# A nanobody against a hyperosmotically inducible protein from Hyphomicrobiales

Target, the hyperosmotically inducible protein: MVQKDRRFFGKPPEFLSQRSASTELEAEVASALANDGTVDASDVVVTADHGGVTLAGTVASAQEITRCSQIARGIPGVRHVRNIIGVWGSKI

Starting nanobody, numbered sequentially along the chain: EVQLVESGGGLVQPGGSLRLSCAASGFTLSNYISSWVRQAPGKGLEWIGRIYNDGVTSYNPSLKSLVTISRDNSKNTLYLQMNSLRAEDTATYYCATYDAGDYYDYKNYWGQGTTVTVSS

Backbone model:
């Protein structure tokens, strides 16, 4: 047995939780982005698959790209964040 | 030796208030993003809120009027104030910290949890 101790060291209590469906996880992350107050996420698209979350679309600044990842990471059930958000009007 | 230890849980009457603590050691809490998460018996994890390294807070909209997150940098301790508690707030409450990096696979550190029971 790899683990016999019930404490979680560097991991959430995964085997004690009931994961949300991918659609529900997408909605939770999208709601968190919309309600955070530090980003304009109106052009951000969230997709989720088995705890992996992809953030795409555009925001106003590079700082907001980072904040979107930080917001998503804090949502229970999110284990990975792939952030492919761009800055609006930046093609260079 | 990073350590997060939650405390302050216990039995509380409906309508009551409770403040939970999360003491951090081995790192400076204000350099990280911190959050509170809870798990009611038989349910999944529910995010409560977070405090960014710059001190800005953000909350689950359904809980926003009932909870307040704060951080005392001199004590390296995170707090969760809960008010107007109800039976559905019965859960194990965890604090978690994570770095501000933009990595695909990031590391989260969790405390062991403290249990709050709301019952008359």
């Amino acid at each position: 047995m790899v683990q016999k101790d019930r404490r979680f060291f560097g991991k959430p209590p995964e085997f004690l939780s009931q994961r949300s469906a991918s659609t529900e996880l997408e909605a939770e992350v999208a709601s968190a982005l919309a309600n955070d107050g530090t980003v304009d996420a109106s052009d951000v698209v969230v997709t989720a698959d088995h705890g992996g979350v992809t953030l795409a679309g555009t925001v106003a600044s590079a700082q907001e790209i980072t904040r979107c990842s930080q917001i998503a990471r804090g949502i229970p059930g999110v284990r990975h964040v792939r952030n492919i958000i761009g800055v609006w009007g930046s093609k260079i | 030796e990073v350590q997060l230890v939650e405390s302050g849980g216990g039995l509380v009457q409906p309508g009551g208030s409770l403040r939970l603590s999360c003491a951090a050691s081995g790192f400076t809490l204000s350099n990280y993003i911190s959050s509170w998460v809870r798990q009611a018996p038989g349910k999944g994890l529910e995010w409560i809120g977070r405090i960014y390294n710059d001190g800005v807070t953000s909350y689950n909209p359904s809980l926003k009027s009932l909870v307040t997150i704060s951080r005392d940098n001199s004590k390296n301790t995170l707090y969760l104030q809960m008010n107007s508690l109800r039976a559905e707030d019965t859960a194990t409450y965890y604090c978690a910290t994570y770095d501000a990096g933009d990595y695909y696979d990031y590391k989260n550190y969790w405390g062991q949890g403290t249990t709050v029971t709301v019952s008359s």

All structures and binding effects described here were computed, not measured.

## Step 1: Y52G, D102T, Y104D and Y106R

The binder's Y52, in CDR2, hydrogen-bonded to target D36 and lay against target R67 and Q70. In CDR3, D102 grazed the target, Y104 rested on target H80, and Y106 bonded to the backbone of target R73. Together, the four mutations produced weaker predicted binding. The variant could not be placed reliably; removing three aromatic rings may have cost packing, but no single mutation could be blamed.

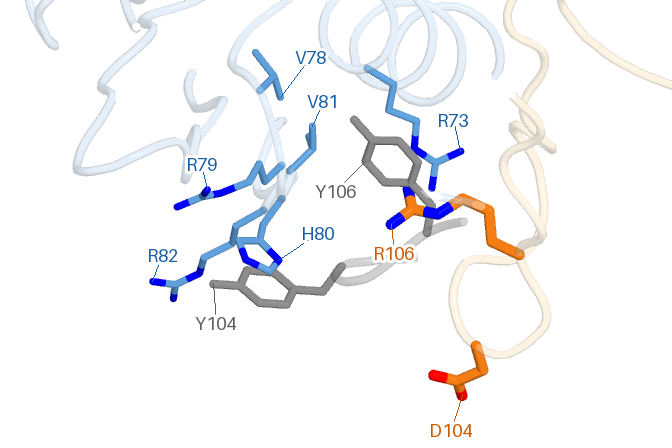
Y106R and Y104D, overlaid on the earlier pose near target R73, V78 and H80, with old side chains gray, new ones orange and target residues blue. Only one of the repeated predictions is pictured each time, with dashes for its possible hydrogen bonds; the description keeps to bonds found in a majority of the models.

## Step 2: S58Y

The starting design remained the current lead, with S58 of CDR2 hydrogen-bonded to target D36. With S58Y, the binder was expected to bind far less tightly. No dependable complex emerged. Tyrosine retained a hydroxyl, but its ring was probably too large for the site.

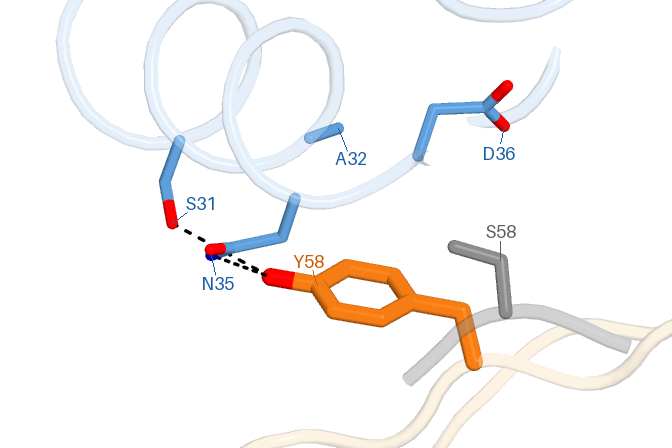
S58Y beside target A32, N35 and D36.

## Step 3: S58R

The same serine next became arginine, placing a positive charge near its partner, target D36. Predicted binding strength was far lower than for the current lead. The binding geometry was unresolved, but the result suggested that a complementary charge could not make up for excess bulk.

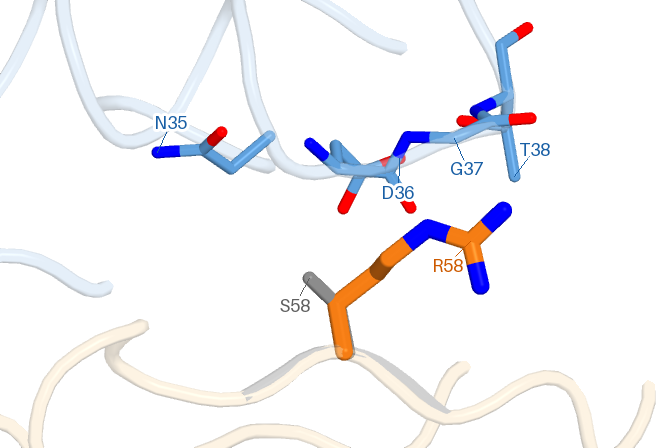
S58R, overlaid on the earlier pose near target N35, D36 and T38.

## Step 4: Y52F

This mutation removed only the hydroxyl through which the binder's Y52 bonded to target D36. Of the current lead and the variant, neither was predicted to be clearly the better binder. F52 lay against target R67, Q70 and I71, suggesting that the ring's packing mattered more than the hydrogen bond. The current lead kept its tyrosine.

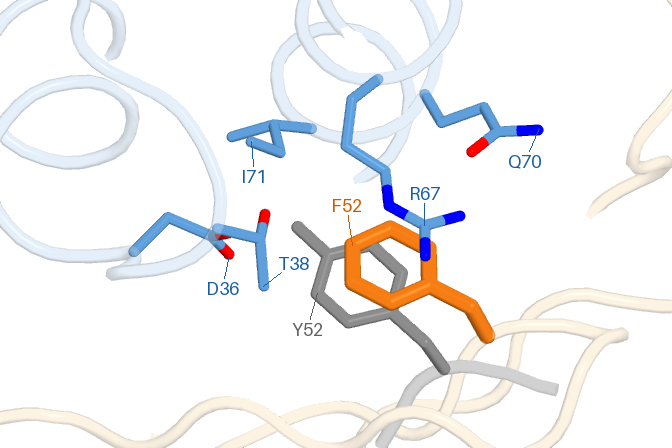
Y52F among target D36, R67, Q70 and I71.

## Step 5: I33R, S58D, Y103F and Y109R

I33 of CDR1 touched target Q70, and S58 bonded to target D36. In CDR3, the backbone of Y103 bonded to target R73, while Y109 had no lasting contact. Benchmarked against the current lead, the variant ranked lower for predicted binding and had no well-defined placement. An aspartate facing target D36 may have been repelled, although that mutation was not isolated.

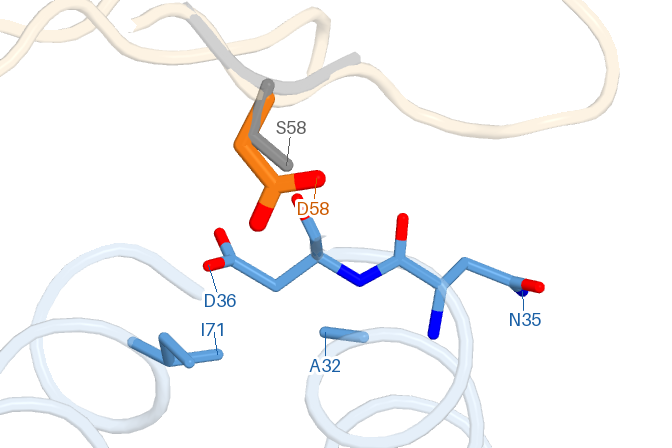
S58D, overlaid on the earlier pose near target N35, D36 and I71.

## Step 6: N108R

N108 of CDR3 only brushed target G10 and R73. When N108R was applied, computed binding went up, and the variant became the current lead. R108 hydrogen-bonded to the backbone of target R73 and V78, and its own backbone bonded to that of target F9, while Y52 ceased packing against target D36. Arginine's long, donor-rich side chain probably reached carbonyls that asparagine could not.

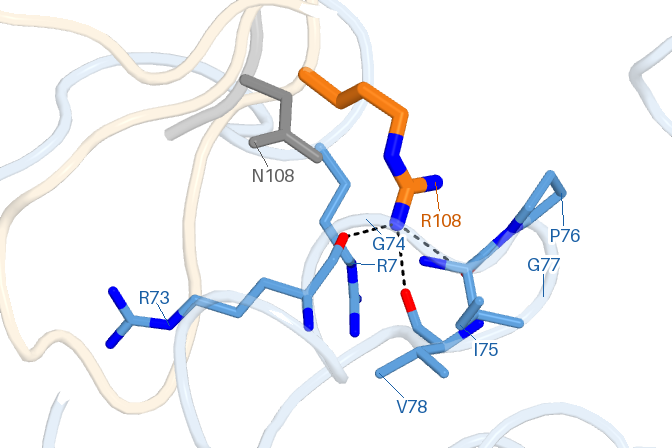
N108R beside the target stretch from R73 to V78.

## Step 7: G101D, Y103S, Y106F and K107S

All four positions lay in CDR3. G101 and Y103 bonded through their backbones to target R73, Y106 bonded to the backbone of target R73 and V78, and K107 skimmed target R6 and R7. The combination produced tighter predicted binding and was carried forward.

D101 added a salt bridge to target R73, and both D101 and S103 preserved the backbone bonds. F106 gave up hydrogen bonding and nestled against target R73, V78, R79 and H80, while S107 remained peripheral. Elsewhere, D102 gained a bond to target T66, and R50 and Y52 regained packing with target I71 and D36, respectively. Making the loop more negative plausibly suited this arginine-rich surface, but the credit could not be divided.

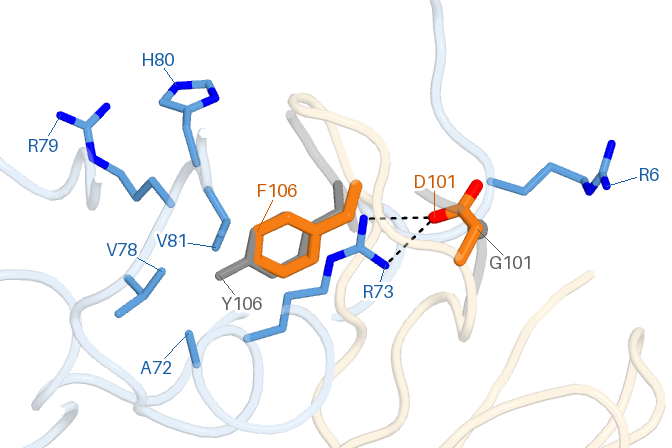
Y106F and G101D with target R73, V78, R79 and H80.

## Step 8: S107E

The binder's new S107 made only glancing contact with target D5 and R7. With S107E, the binder was expected to bind less tightly. E107 merely grazed target K4, while D102 lost its bond to target T66 and Y52 its packing against target D36. The local contacts did not explain the decline, which may have been indirect.

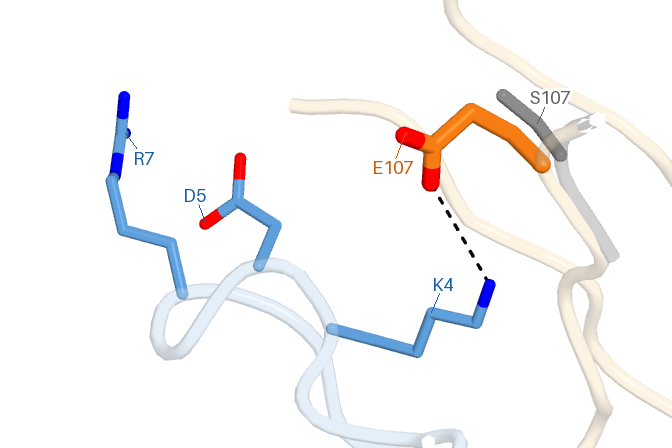
S107E near target K4, D5 and R7.

## Step 9: S58R

In the current lead, S58 bonded to both the side chain and backbone of target D36, and arginine was tried in this setting. Modelled binding strength was far lower than with serine. No reliable arrangement was found, suggesting that the remodelled CDR3 could not offset a bulky residue here.

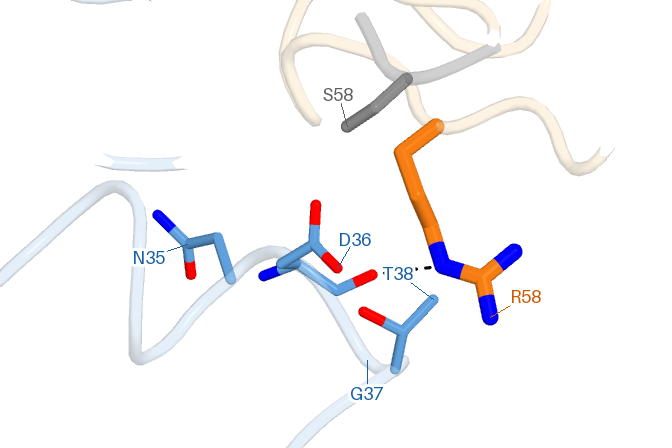
S58R beside target N35, D36, G37 and T38.

## Step 10: T28A, D102S, S107P and R108N

T28 of CDR1 had no persistent contact, and S107 had little. D102 bonded to target T66, and R108 to the backbone of target R73, I75, P76 and V78. Of the two designs, the better predicted binder was by far the current lead. The variant's position was uncertain. Undoing the gain of step 6 probably contributed, though the other mutations could also have disturbed CDR3.

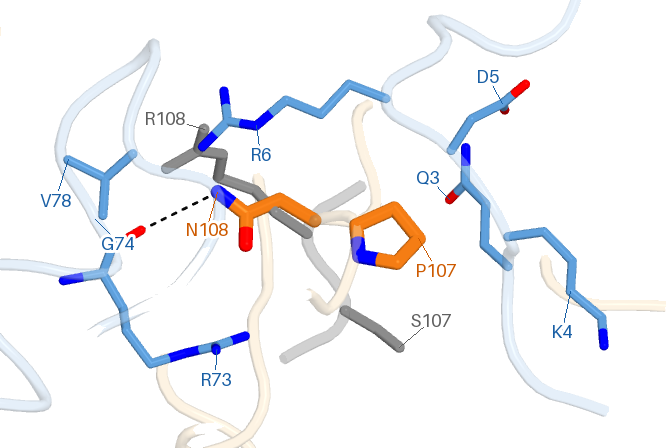
R108N and S107P near target D5, R6, R73 and V78.

## Step 11: D102Y, S103Y, F106Y and S107P

Within CDR3, D102 engaged target T66, the S103 backbone bonded to target R73, F106 lay against target R73 and V78 through H80, and S107 sat at the margin. Against the current lead, the variant ranked far lower for computed binding. It yielded no trustworthy complex; three larger side chains and a proline may together have distorted the loop.

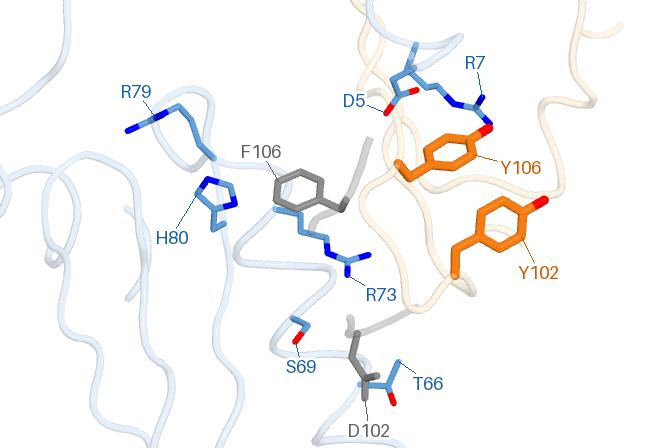
F106Y and D102Y, overlaid on the earlier pose near target T66, R73 and H80.

## Step 12: I33V

The binder's I33 rested against Q70 on a target helix, and valine shortened it by one carbon. Predicted binding went up, and the variant became the current lead. V33 still touched target Q70; D54 of CDR2 gained a hydrogen bond to target Q63, and Y104 lost its packing against target V81. The smaller side chain may have let neighbouring CDR2 settle better against the helix.

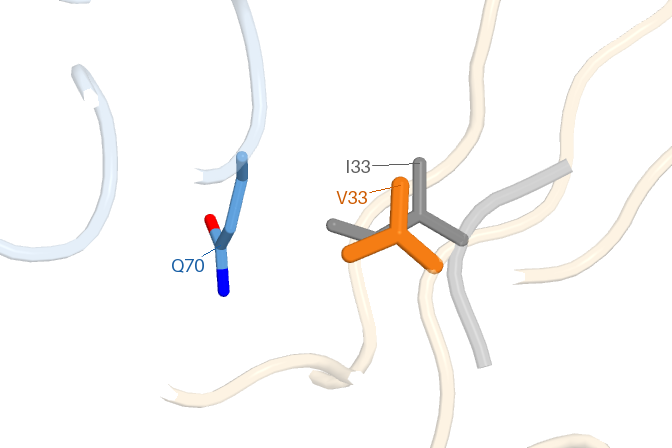
I33V beside target Q70.

## Step 13: Y52E

Glutamate replaced the binder's Y52, which bonded to target D36 and leaned on target R67 and Q70. The mutation produced much weaker predicted binding, with no settled placement. Since phenylalanine had been tolerated, the likely causes were loss of the ring and a negative charge near target D36.

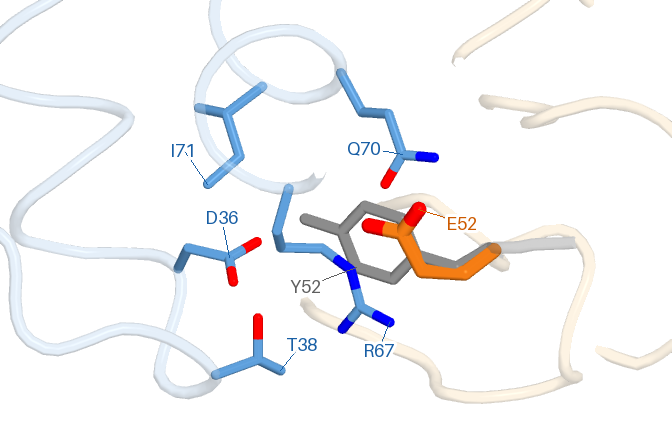
Y52E, overlaid on the earlier pose near target D36, R67 and Q70.

## Step 14: R50I

R50 of CDR2 formed a salt bridge with target D36 and lay against target I71. With R50I, the binder was expected to bind far less tightly. New contacts could not be assigned, but isoleucine's lack of charge and reach suggested that losing the salt bridge was costly.

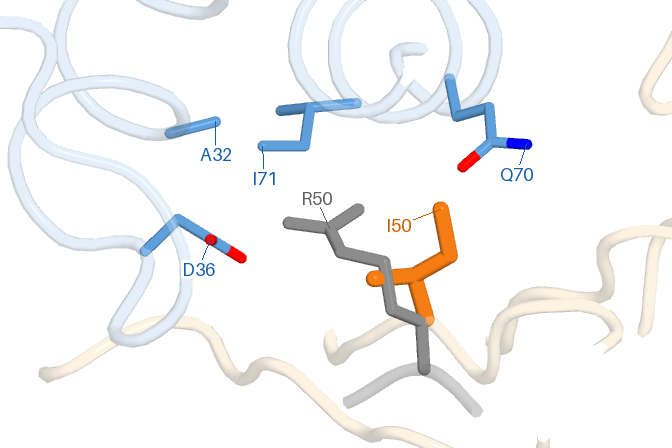
R50I near target D36, Q70 and I71.

## Step 15: Y98D

Y98 of CDR3 covered target R73 and G74 at the end of a helix. Computed binding strength for Y98D was lower than for the current lead. D98 scarcely reached either residue. Y104 regained packing with target V81, but D54 lost its bond to target Q63, and framework Q3 and Y94 parted from target F9 and P13. Even beside an arginine, aromatic surface apparently served better than negative charge.

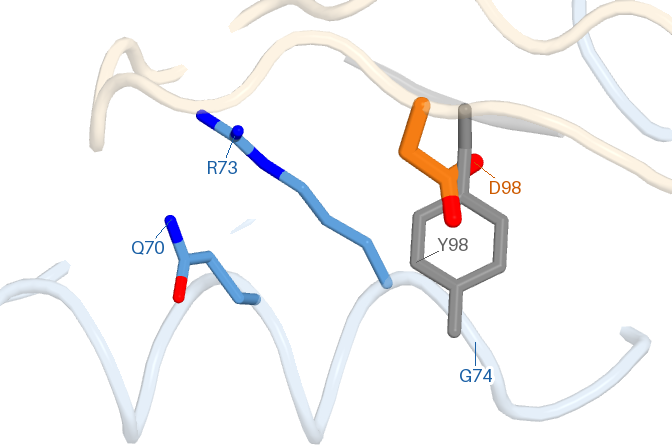
Y98D beside target Q70, R73 and G74.

## Step 16: T28R, L29I, T57I and Y109D

T28 and L29 of CDR1 had no lasting contacts, T57 of CDR2 brushed target T38, and Y109 of CDR3 rested on target R6. Of the two designs, the better predicted binder was the variant, which became the current lead. None of the new residues touched the target consistently, so the contacts left the gain unexplained.

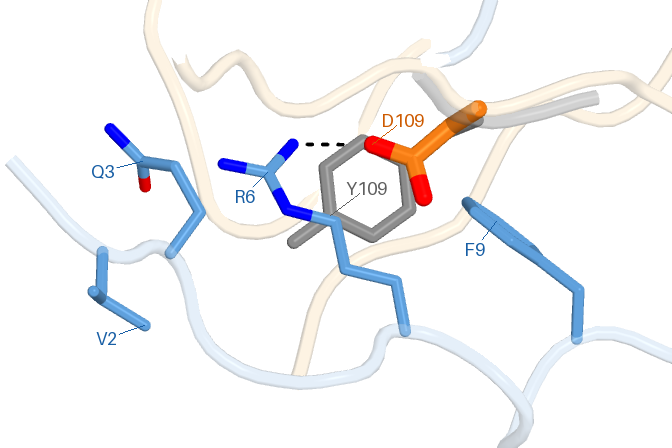
Y109D near target R6 and F9.

## Step 17: V33A

The binder's V33, still against target Q70, was trimmed to alanine. Benchmarked against the current lead, the variant ranked far lower for predicted binding and could not be positioned with confidence. Taken with step 12, this suggested an optimum size, with alanine too small to maintain the packing.

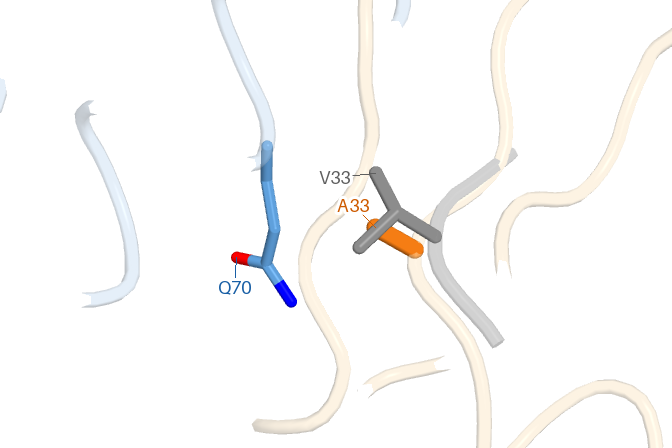
V33A beside target Q70.

## Step 18: V56R, D101E, D102S and F106Y

V56 of CDR2 grazed target T38 and R67. D101 paired with target R73, D102 bonded to target T66, and F106 lay against target R73 and V78 through H80. When these mutations were applied, modelled binding went down sharply, leaving no dependable geometry. Disrupted CDR3 contacts or repulsion between R56 and target R67 were possible causes that this step could not separate.

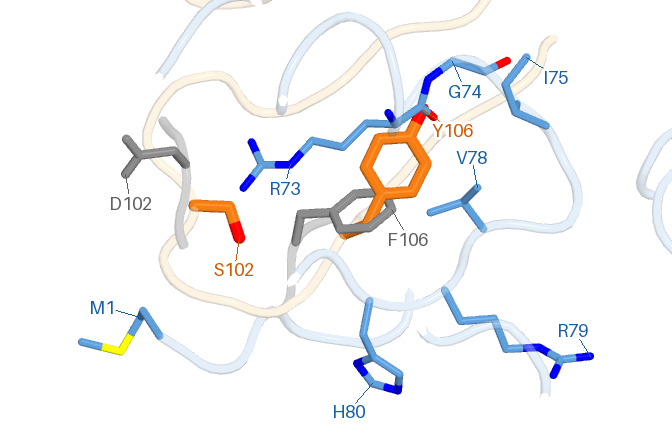
F106Y and D102S, overlaid on the earlier pose near target R73, V78 and H80.

## The final design and what the predictions favored

The best design was that of step 16, which ranked far above the start for predicted binding. It carried T28R, L29I, I33V, T57I, G101D, Y103S, Y106F, K107S, N108R and Y109D.

Final sequence: EVQLVESGGGLVQPGGSLRLSCAASGFRISNYVSSWVRQAPGKGLEWIGRIYNDGVISYNPSLKSLVTISRDNSKNTLYLQMNSLRAEDTATYYCATYDADDSYDFSRDWGQGTTVTVSS

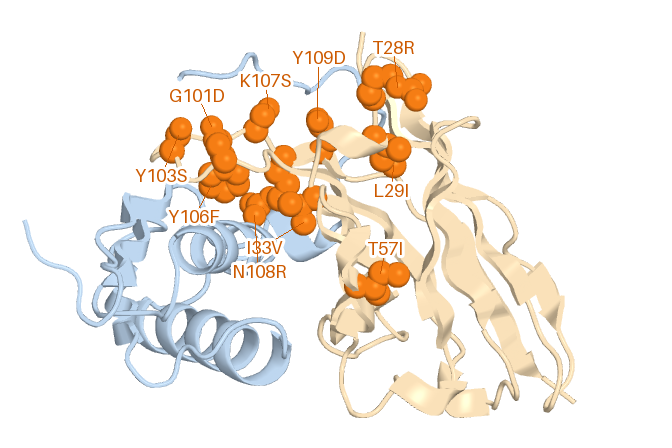
The final complex, with the target pale blue, the binder pale orange and side chains that differ from the start as orange spheres.

Around target D36 and the helix bearing target R67 and Q70, the predictions favored arginine at binder position 50, an aromatic ring at 52, a small serine at 58 and valine at 33. Around target R73 and the segment following it, they favored tyrosine at binder position 98 and an arginine at 108 able to reach the target backbone. Aspartates at 101 and 102 and phenylalanine at 106 belonged to the preferred arrangement, although these positions were varied only in groups.

The predictions argued against bulk at binder position 58, isoleucine in place of R50, alanine at 33, and the acidic replacements tried at 52, 98 and 107. A nearby opposite charge on the target was not enough to justify a mutation: the favored side chains also appeared to fit the space and preserve the packing around them.